# Side-chain swaps in a nanobody against a GAF domain-containing protein

The target is a GAF domain-containing protein from Pseudomonadota.

Target sequence: MSQKSGAKFYVSDNSDDCESVAAQAWSSNQAIIVDNLPLINANQKRSRDISTYATKTYCAKEMVEKYVNDSRPLPRSIAAIPVMVKGEIWGVVVLDSRSPNGVTSESVIHYELTVALIGQLLEKAK

Starting nanobody (the binder), numbered sequentially along the chain: QVQLVESGGGLVQVGGSLRLSCVVSGSVPIINIMGWYRQAPGKRREMVADIGFYGVTAYAGSVKGRFTISRDNAKKTSYLQMNNVKPEDTGVYYCRLYGLEDYWGQGTQVTVSS

All structures and binding outcomes here were computed, not measured.

## 1. Gly99 to Val

After the swap of Gly99 to Val in CDR3, predicted binding was worse than that of the starting design, which remained the current lead. The glycine had only grazed target Leu113, and the valine variant could not be placed reliably on the target. Glycine allows backbone shapes that a branched residue resists, so the loop may have needed that freedom.

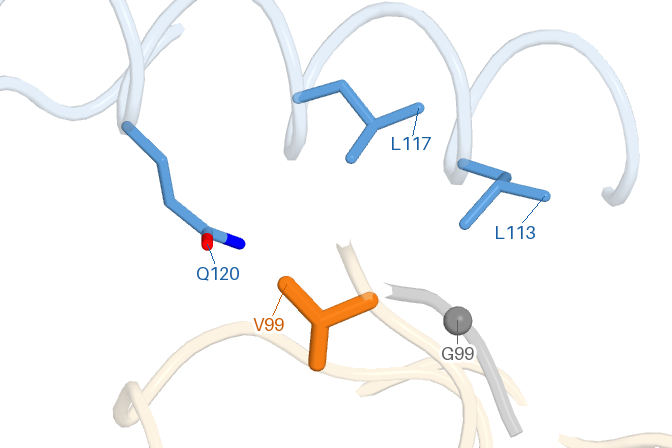
Gly99 to Val near target Leu113, Leu117 and Gln120, with the old side chain in gray, the new one in orange and target residues in blue. Here and below, any dashes link polar atoms that lie close in one sampled model; a bond that most other predictions lack is treated as absent in the text.

## 2. Gly99 to Tyr and Leu100 to Trp

In models of the complex, the variant with Gly99 to Tyr and Leu100 to Trp bound less favorably than the current lead and was dropped. The original CDR3 residues had brushed target Leu113 and Gln120, respectively. With two aromatic rings in their place, the binder's position became uncertain. Crowding was one possible cause, though neither swap could be blamed individually.

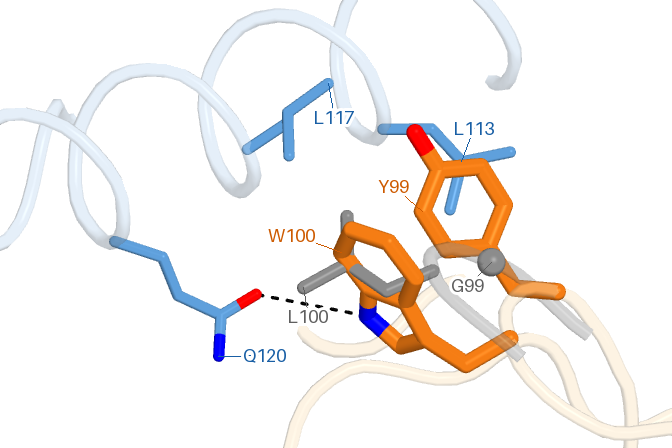
Gly99 to Tyr and Leu100 to Trp, with target Leu113, Leu117 and Gln120.

## 3. Tyr54 to Lys

The variant with Tyr54 to Lys in CDR2 was predicted to bind about as strongly as the current lead, which was kept. The tyrosine had rested against target Pro82, Met84 and Glu112, with a backbone hydrogen bond to Glu112. Lysine kept only the side-by-side contact with Glu112.

Nearby, binder Phe53 lost its backbone hydrogen bond to that glutamate but reached target Ala116, while binder Val56 left target Ile33 and Ser105. A positive charge near the glutamate may have offset these losses, although no salt bridge appeared.

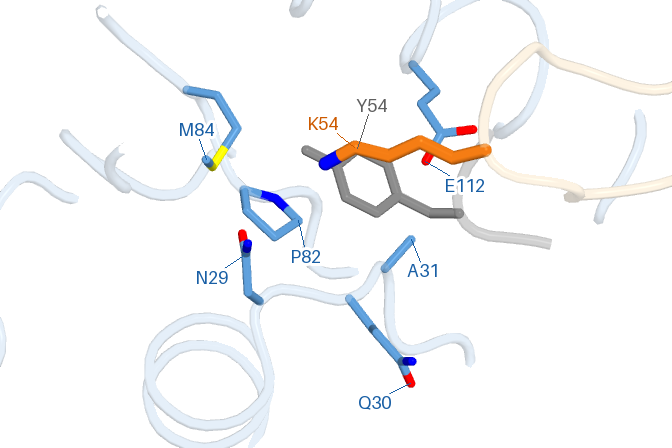
Tyr54 to Lys among target Asn29, Gln30, Ala31, Pro82, Met84 and Glu112.

## 4. Val56 to Ile and Leu100 to Gln

For the binder carrying Val56 to Ile and Leu100 to Gln, the computed association was strongly favored over that of the current lead. This variant became the lead, and both swaps were carried forward.

In CDR2, Val56 had touched target Ile33, Ser105, Ile109 and Glu112. Isoleucine kept those contacts and the backbone hydrogen bond to Glu112, and also reached target Ala31, Ile81 and Val108. Its extra carbon seemed to fill a largely hydrophobic pocket between the target's helix and strands. Binder Gln100, like the leucine before it, only skimmed target Gln120. The contacts thus pointed to position 56, but the swaps were not tested separately.

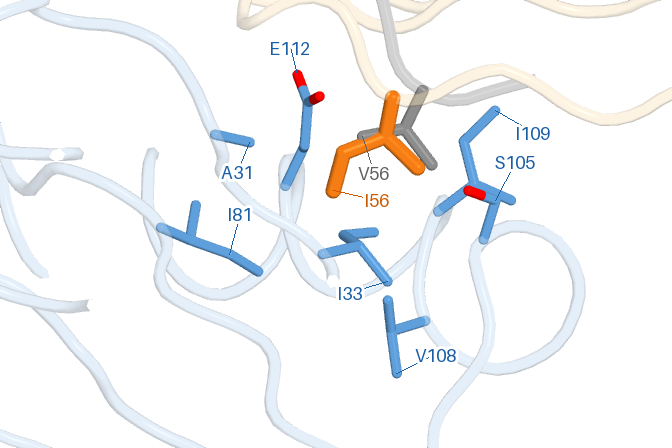
Val56 to Ile, surrounded by target Ala31, Ile33, Ile81, Ser105, Val108, Ile109 and Glu112.

## 5. Tyr54 to Thr

With Tyr54 to Thr, the modelled binder held the target less firmly than the current lead did, so tyrosine stayed. In this lead, the tyrosine lay against target Ala31, Pro82, Met84 and Glu112, and its backbone bonded to Glu112 and to the backbone of Ala31.

Threonine kept both bonds and added another to Glu112, but no longer nestled against Ala31 or Met84. Binder Ile56 lost its backbone bond to Glu112, while binder Gln100 gained a hydrogen bond to target Gln120. The new polar contacts apparently could not make up for what the short side chain gave away.

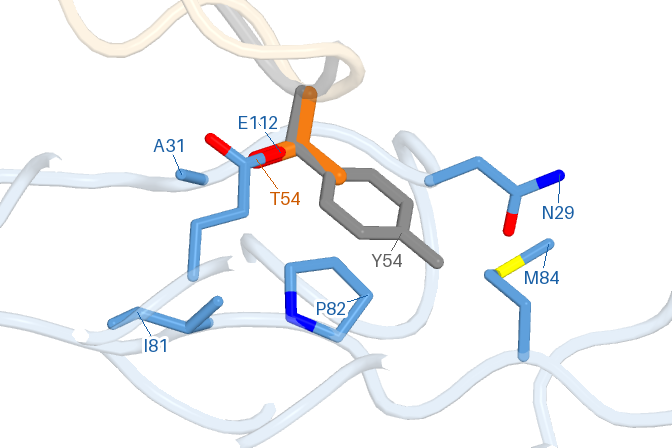
Tyr54 to Thr, with target Asn29, Ala31, Ile81, Pro82, Met84 and Glu112.

## 6. Ile51 to Leu

With Ile51 to Leu in place, the target was predicted to be engaged less well than by the current lead, and the swap was discarded. Both versions of this CDR2 residue made only glancing contact with target Ile109. Binder Tyr54 even gained contact with target Ile81, and binder Thr57 a backbone hydrogen bond to target Ser105, so the contacts did not explain the decline.

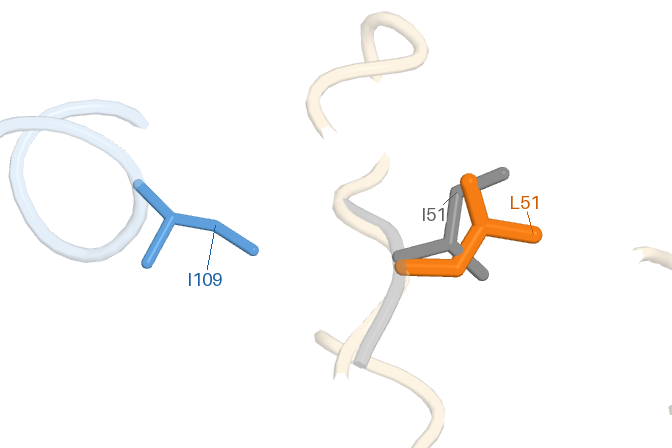
Ile51 to Leu beside target Ile109.

## 7. Ile31 to Pro and Tyr98 to Gly

Predicted binding after Ile31 to Pro and Tyr98 to Gly was far worse than that of the current lead, and neither swap was kept. Ile31 in CDR1 had covered target Ala116, while Tyr98 in CDR3 had leaned on target His110 and hydrogen-bonded to it. The variant had no dependable placement. Proline restricts the backbone and glycine removes the side chain, so either or both could have weakened the hold on the target's helix.

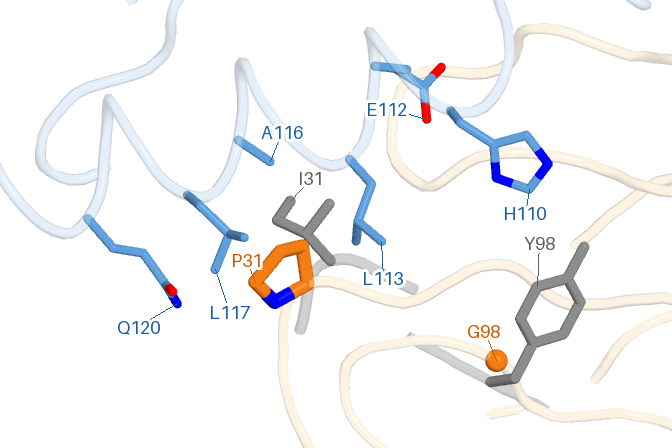
Ile31 to Pro and Tyr98 to Gly, with target His110, Glu112, Leu113, Ala116, Leu117 and Gln120.

## 8. Ile56 to Tyr

In the modelled complex, the Ile56 to Tyr variant bound far less favorably than the current lead and was set aside. Isoleucine had sat among target Ala31, Ile33, Ile81, Val108 and Ile109, whereas tyrosine left the binding arrangement unresolved. A pocket that accepted valine and isoleucine was probably too tight for a rigid ring with a polar tip.

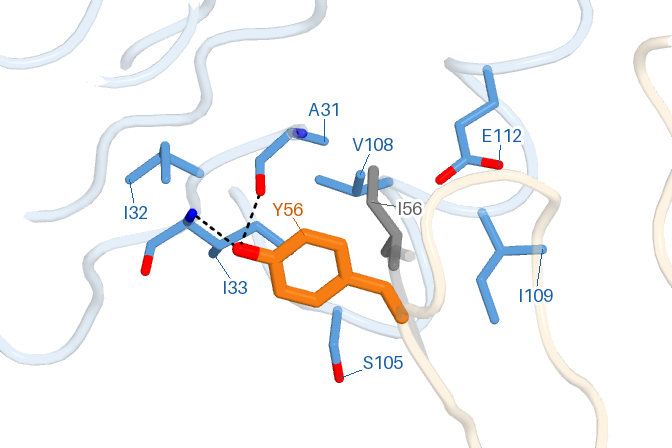
Ile56 to Tyr among target Ala31, Ile32, Ile33, Ser105, Val108, Ile109 and Glu112.

## 9. Ile33 to Gly

The variant with binder Ile33 swapped to Gly was expected to bind much less strongly than the current lead and was not kept. This CDR1 isoleucine had pressed against target Ile109, His110 and Leu113, on one face of the helix. Without it, no trustworthy complex emerged, plausibly because that hydrophobic surface had lost its cover.

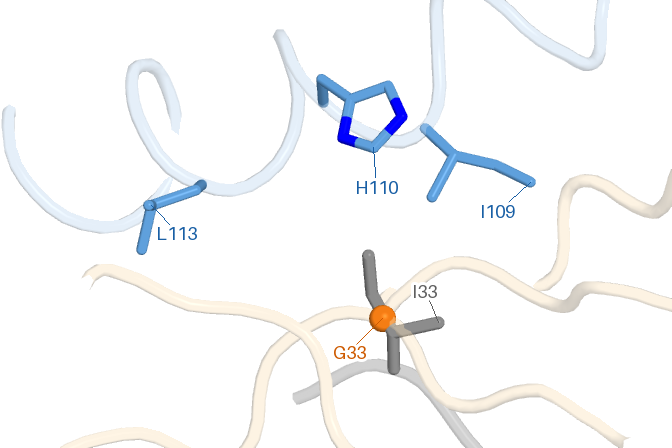
Binder Ile33 to Gly, facing target Ile109, His110 and Leu113.

## 10. Ile33 to Phe

For the binder carrying Ile33 to Phe, the predicted association was strongly disfavored relative to the current lead, so isoleucine stayed. Its contacts with target Ile109, His110 and Leu113 again gave way to an uncertain placement. Phenylalanine is hydrophobic too, but larger and flat. Together with the glycine result, this suggested that the site required a particular size and shape.

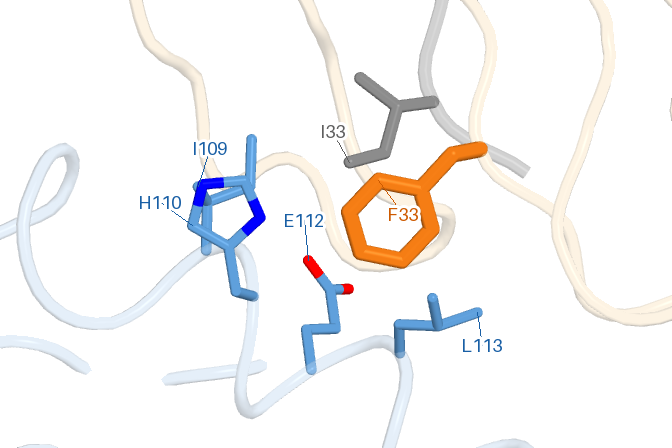
Binder Ile33 to Phe, with target Ile109, His110, Glu112 and Leu113.

## 11. Ile51 to Val

With Ile51 to Val, the binder was predicted to hold the target about as firmly as the current lead, which stayed unchanged. Valine made the same faint contact with target Ile109. Both valine and isoleucine branch at the first side-chain carbon, unlike leucine, so that branching may have helped support the shape of CDR2.

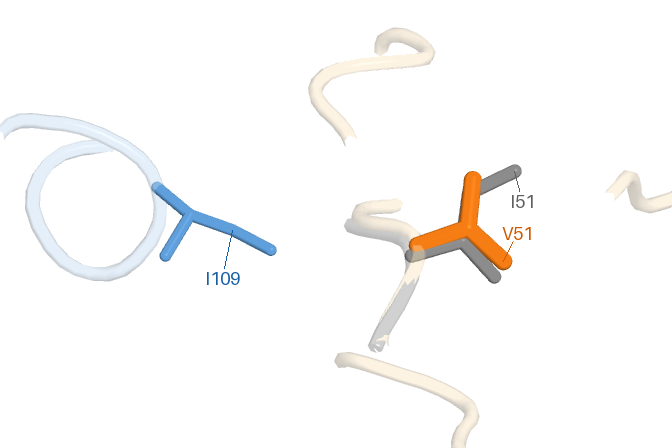
Ile51 to Val next to target Ile109.

## 12. Ile30 to Pro and Ile56 to Val

With Ile30 to Pro and Ile56 to Val in place, the modelled target was engaged far worse than by the current lead, and both swaps were dropped. Ile30 in CDR1 had made no lasting contact, and proline just brushed target Gln120. Val56 no longer reached target Ala31 or Ile81. In addition, binder Ile33 and Tyr98 both lost hold of target His110, including the tyrosine's hydrogen bond. An underfilled pocket and a reshaped CDR1 could each have contributed.

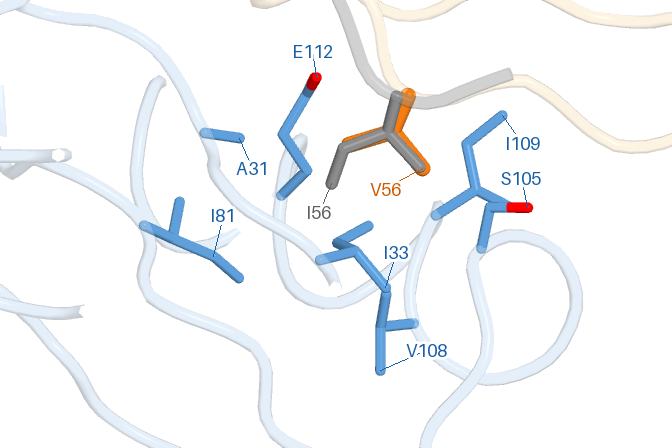
Ile56 to Val amid target Ala31, Ile33, Ile81, Ser105, Val108, Ile109 and Glu112.

## 13. Ile33 to Met and Ala58 to Leu

After binder Ile33 went to Met and Ala58 to Leu, computed binding was much worse than that of the current lead, which was retained. The isoleucine had covered target Ile109, His110 and Leu113, and Ala58 in CDR2 had sat against target Glu106. The variant's position could not be established. Flexible methionine may have fitted the helix poorly, or leucine may have crowded the glutamate.

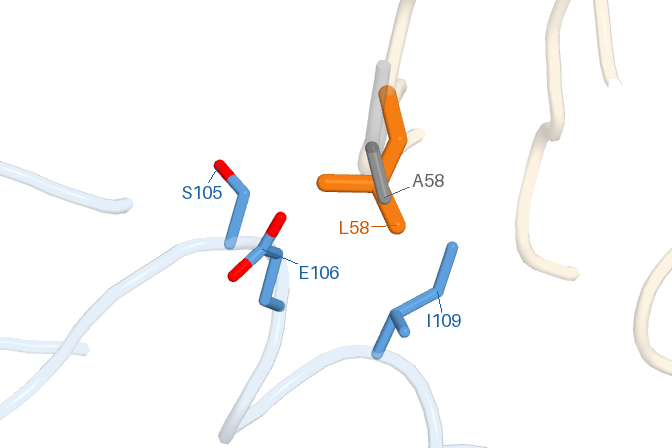
Ala58 to Leu near target Ser105, Glu106 and Ile109.

## 14. Gly99 to Ile

In the computed complex, the Gly99 to Ile variant bound far less favorably than the current lead and was discarded. Glycine's light touch on target Leu113 was replaced by no well-defined arrangement. As with valine and tyrosine here, the result suggested little room for bulk or a need for glycine's flexibility.

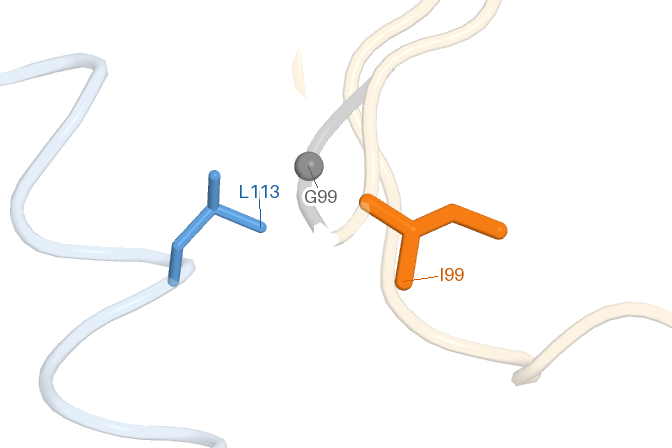
Gly99 to Ile beside target Leu113.

## 15. Asn32 to Leu and Tyr54 to Leu

The variant with Asn32 to Leu and Tyr54 to Leu was predicted to bind about as strongly as the current lead, and neither swap was adopted. In CDR1, position 32 lost its marginal contact with target Leu113. Leu54 kept the backbone bonds to target Ala31 and Glu112 and still lay against Pro82 and Glu112, but gave up close packing with Ala31 and Met84.

Threonine had lost the same packing and fared worse, so those contacts alone did not explain the outcomes. Leucine's greater bulk may have helped, or the swap at position 32 may have compensated.

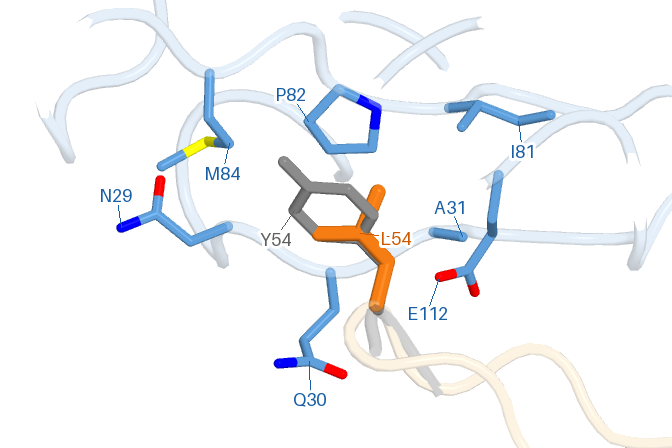
Tyr54 to Leu, with target Asn29, Gln30, Ala31, Ile81, Pro82, Met84 and Glu112.

## 16. Ile56 to Val and Thr57 to Pro

For the binder carrying Ile56 to Val and Thr57 to Pro, the modelled association was heavily disfavored relative to the current lead, and both swaps were dropped. Ile56 had filled its pocket, while Thr57 had skirted target Ser105, Glu106 and Ile109. The variant could not be positioned with any certainty. Since earlier designs with Val56 had settled on the target, proline may have distorted CDR2, though it was not tested alone.

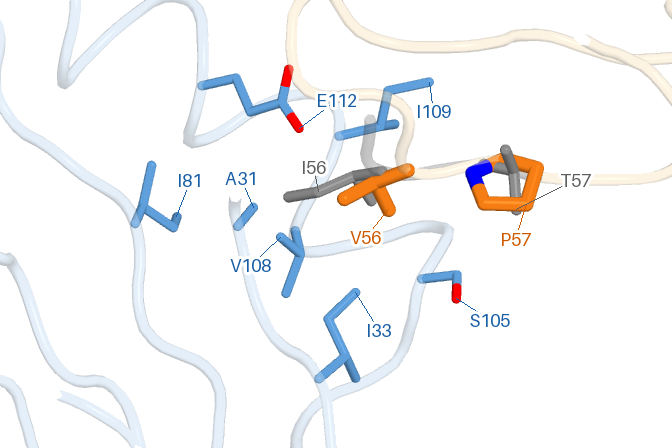
Ile56 to Val and Thr57 to Pro, with target Ala31, Ile33, Ile81, Ser105, Val108, Ile109 and Glu112.

## 17. Gly52 to Ser

With Gly52 to Ser, the binder was predicted to hold the target more firmly, and this variant became the current lead. The CDR2 glycine had only grazed target Ile109 and Glu112. Serine hydrogen-bonded to Glu112, its small hydroxyl being a natural partner for a carboxylate.

Other contacts shifted too. Binder Tyr54 reached target Asn29 and Gln30 but left Met84, and binder Gln100 bonded to target Gln120. Binder Ile56 lost its contact and backbone bond with Glu112. The serine's bond was a likely source of the net gain.

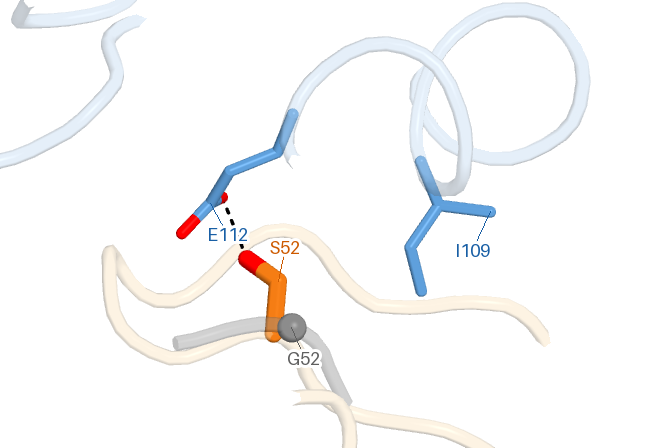
Gly52 to Ser, with target Ile109 and Glu112.

## 18. Tyr54 to Trp

With Tyr54 to Trp in place, the target was predicted to be engaged better than by the current lead, and the swap was kept. Tryptophan preserved the tyrosine's contacts with target Asn29, Gln30, Ala31, Pro82 and Glu112, along with both backbone hydrogen bonds. It also regained Met84, reached Ile89 and hydrogen-bonded to the backbone of Pro82. The broader ring probably covered more of these hydrophobic strand residues, while its NH offered a donor for the backbone carbonyl.

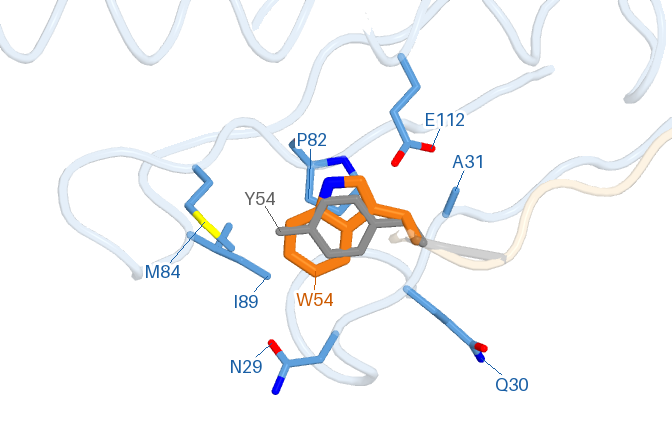
Tyr54 to Trp among target Asn29, Gln30, Ala31, Pro82, Met84, Ile89 and Glu112.

## The resulting design

The best design combined Gly52 to Ser, Tyr54 to Trp, Val56 to Ile and Leu100 to Gln. Its predicted binding was far better than that of the starting nanobody, and its interface was modelled with confidence.

Final sequence: QVQLVESGGGLVQVGGSLRLSCVVSGSVPIINIMGWYRQAPGKRREMVADISFWGITAYAGSVKGRFTISRDNAKKTSYLQMNNVKPEDTGVYYCRLYGQEDYWGQGTQVTVSS

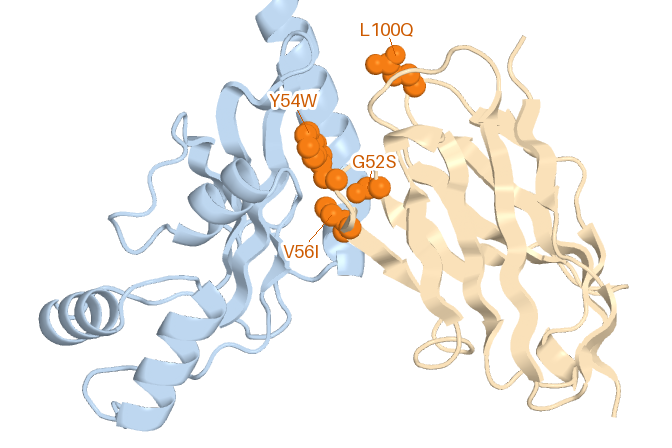
The whole final complex, with the target in pale blue, the binder in pale orange and the side chains that differ from the start as orange spheres.

## What this target wants from a binder

The predictions favored an interface centered on CDR2. That meant a large aromatic donor, tryptophan, at binder position 54, against target Pro82, Met84 and Ile89. It also meant a branched aliphatic residue at 56, isoleucine in the best design, among target Ala31, Ile33, Ile81 and Ile109. A small hydroxyl at 52 joined the backbone of binder Phe53 and Trp54 in bonding to target Glu112.

Along the target's helix, the favored design kept binder Ile33 against Ile109, His110 and Leu113, and binder Ile31 against Ala116. Polar partners completed the interface: binder Tyr98 bonded to target His110, binder Gln100 bonded to target Gln120, and framework Lys64 formed a salt bridge with target Glu106.

The predictions disfavored bulk at binder position 99, a ring at 56, threonine at 54, leucine at 51 and every replacement tried at 33. Prolines in CDR1 and CDR2 also appeared only in variants with much weaker predicted binding, though always alongside a second swap.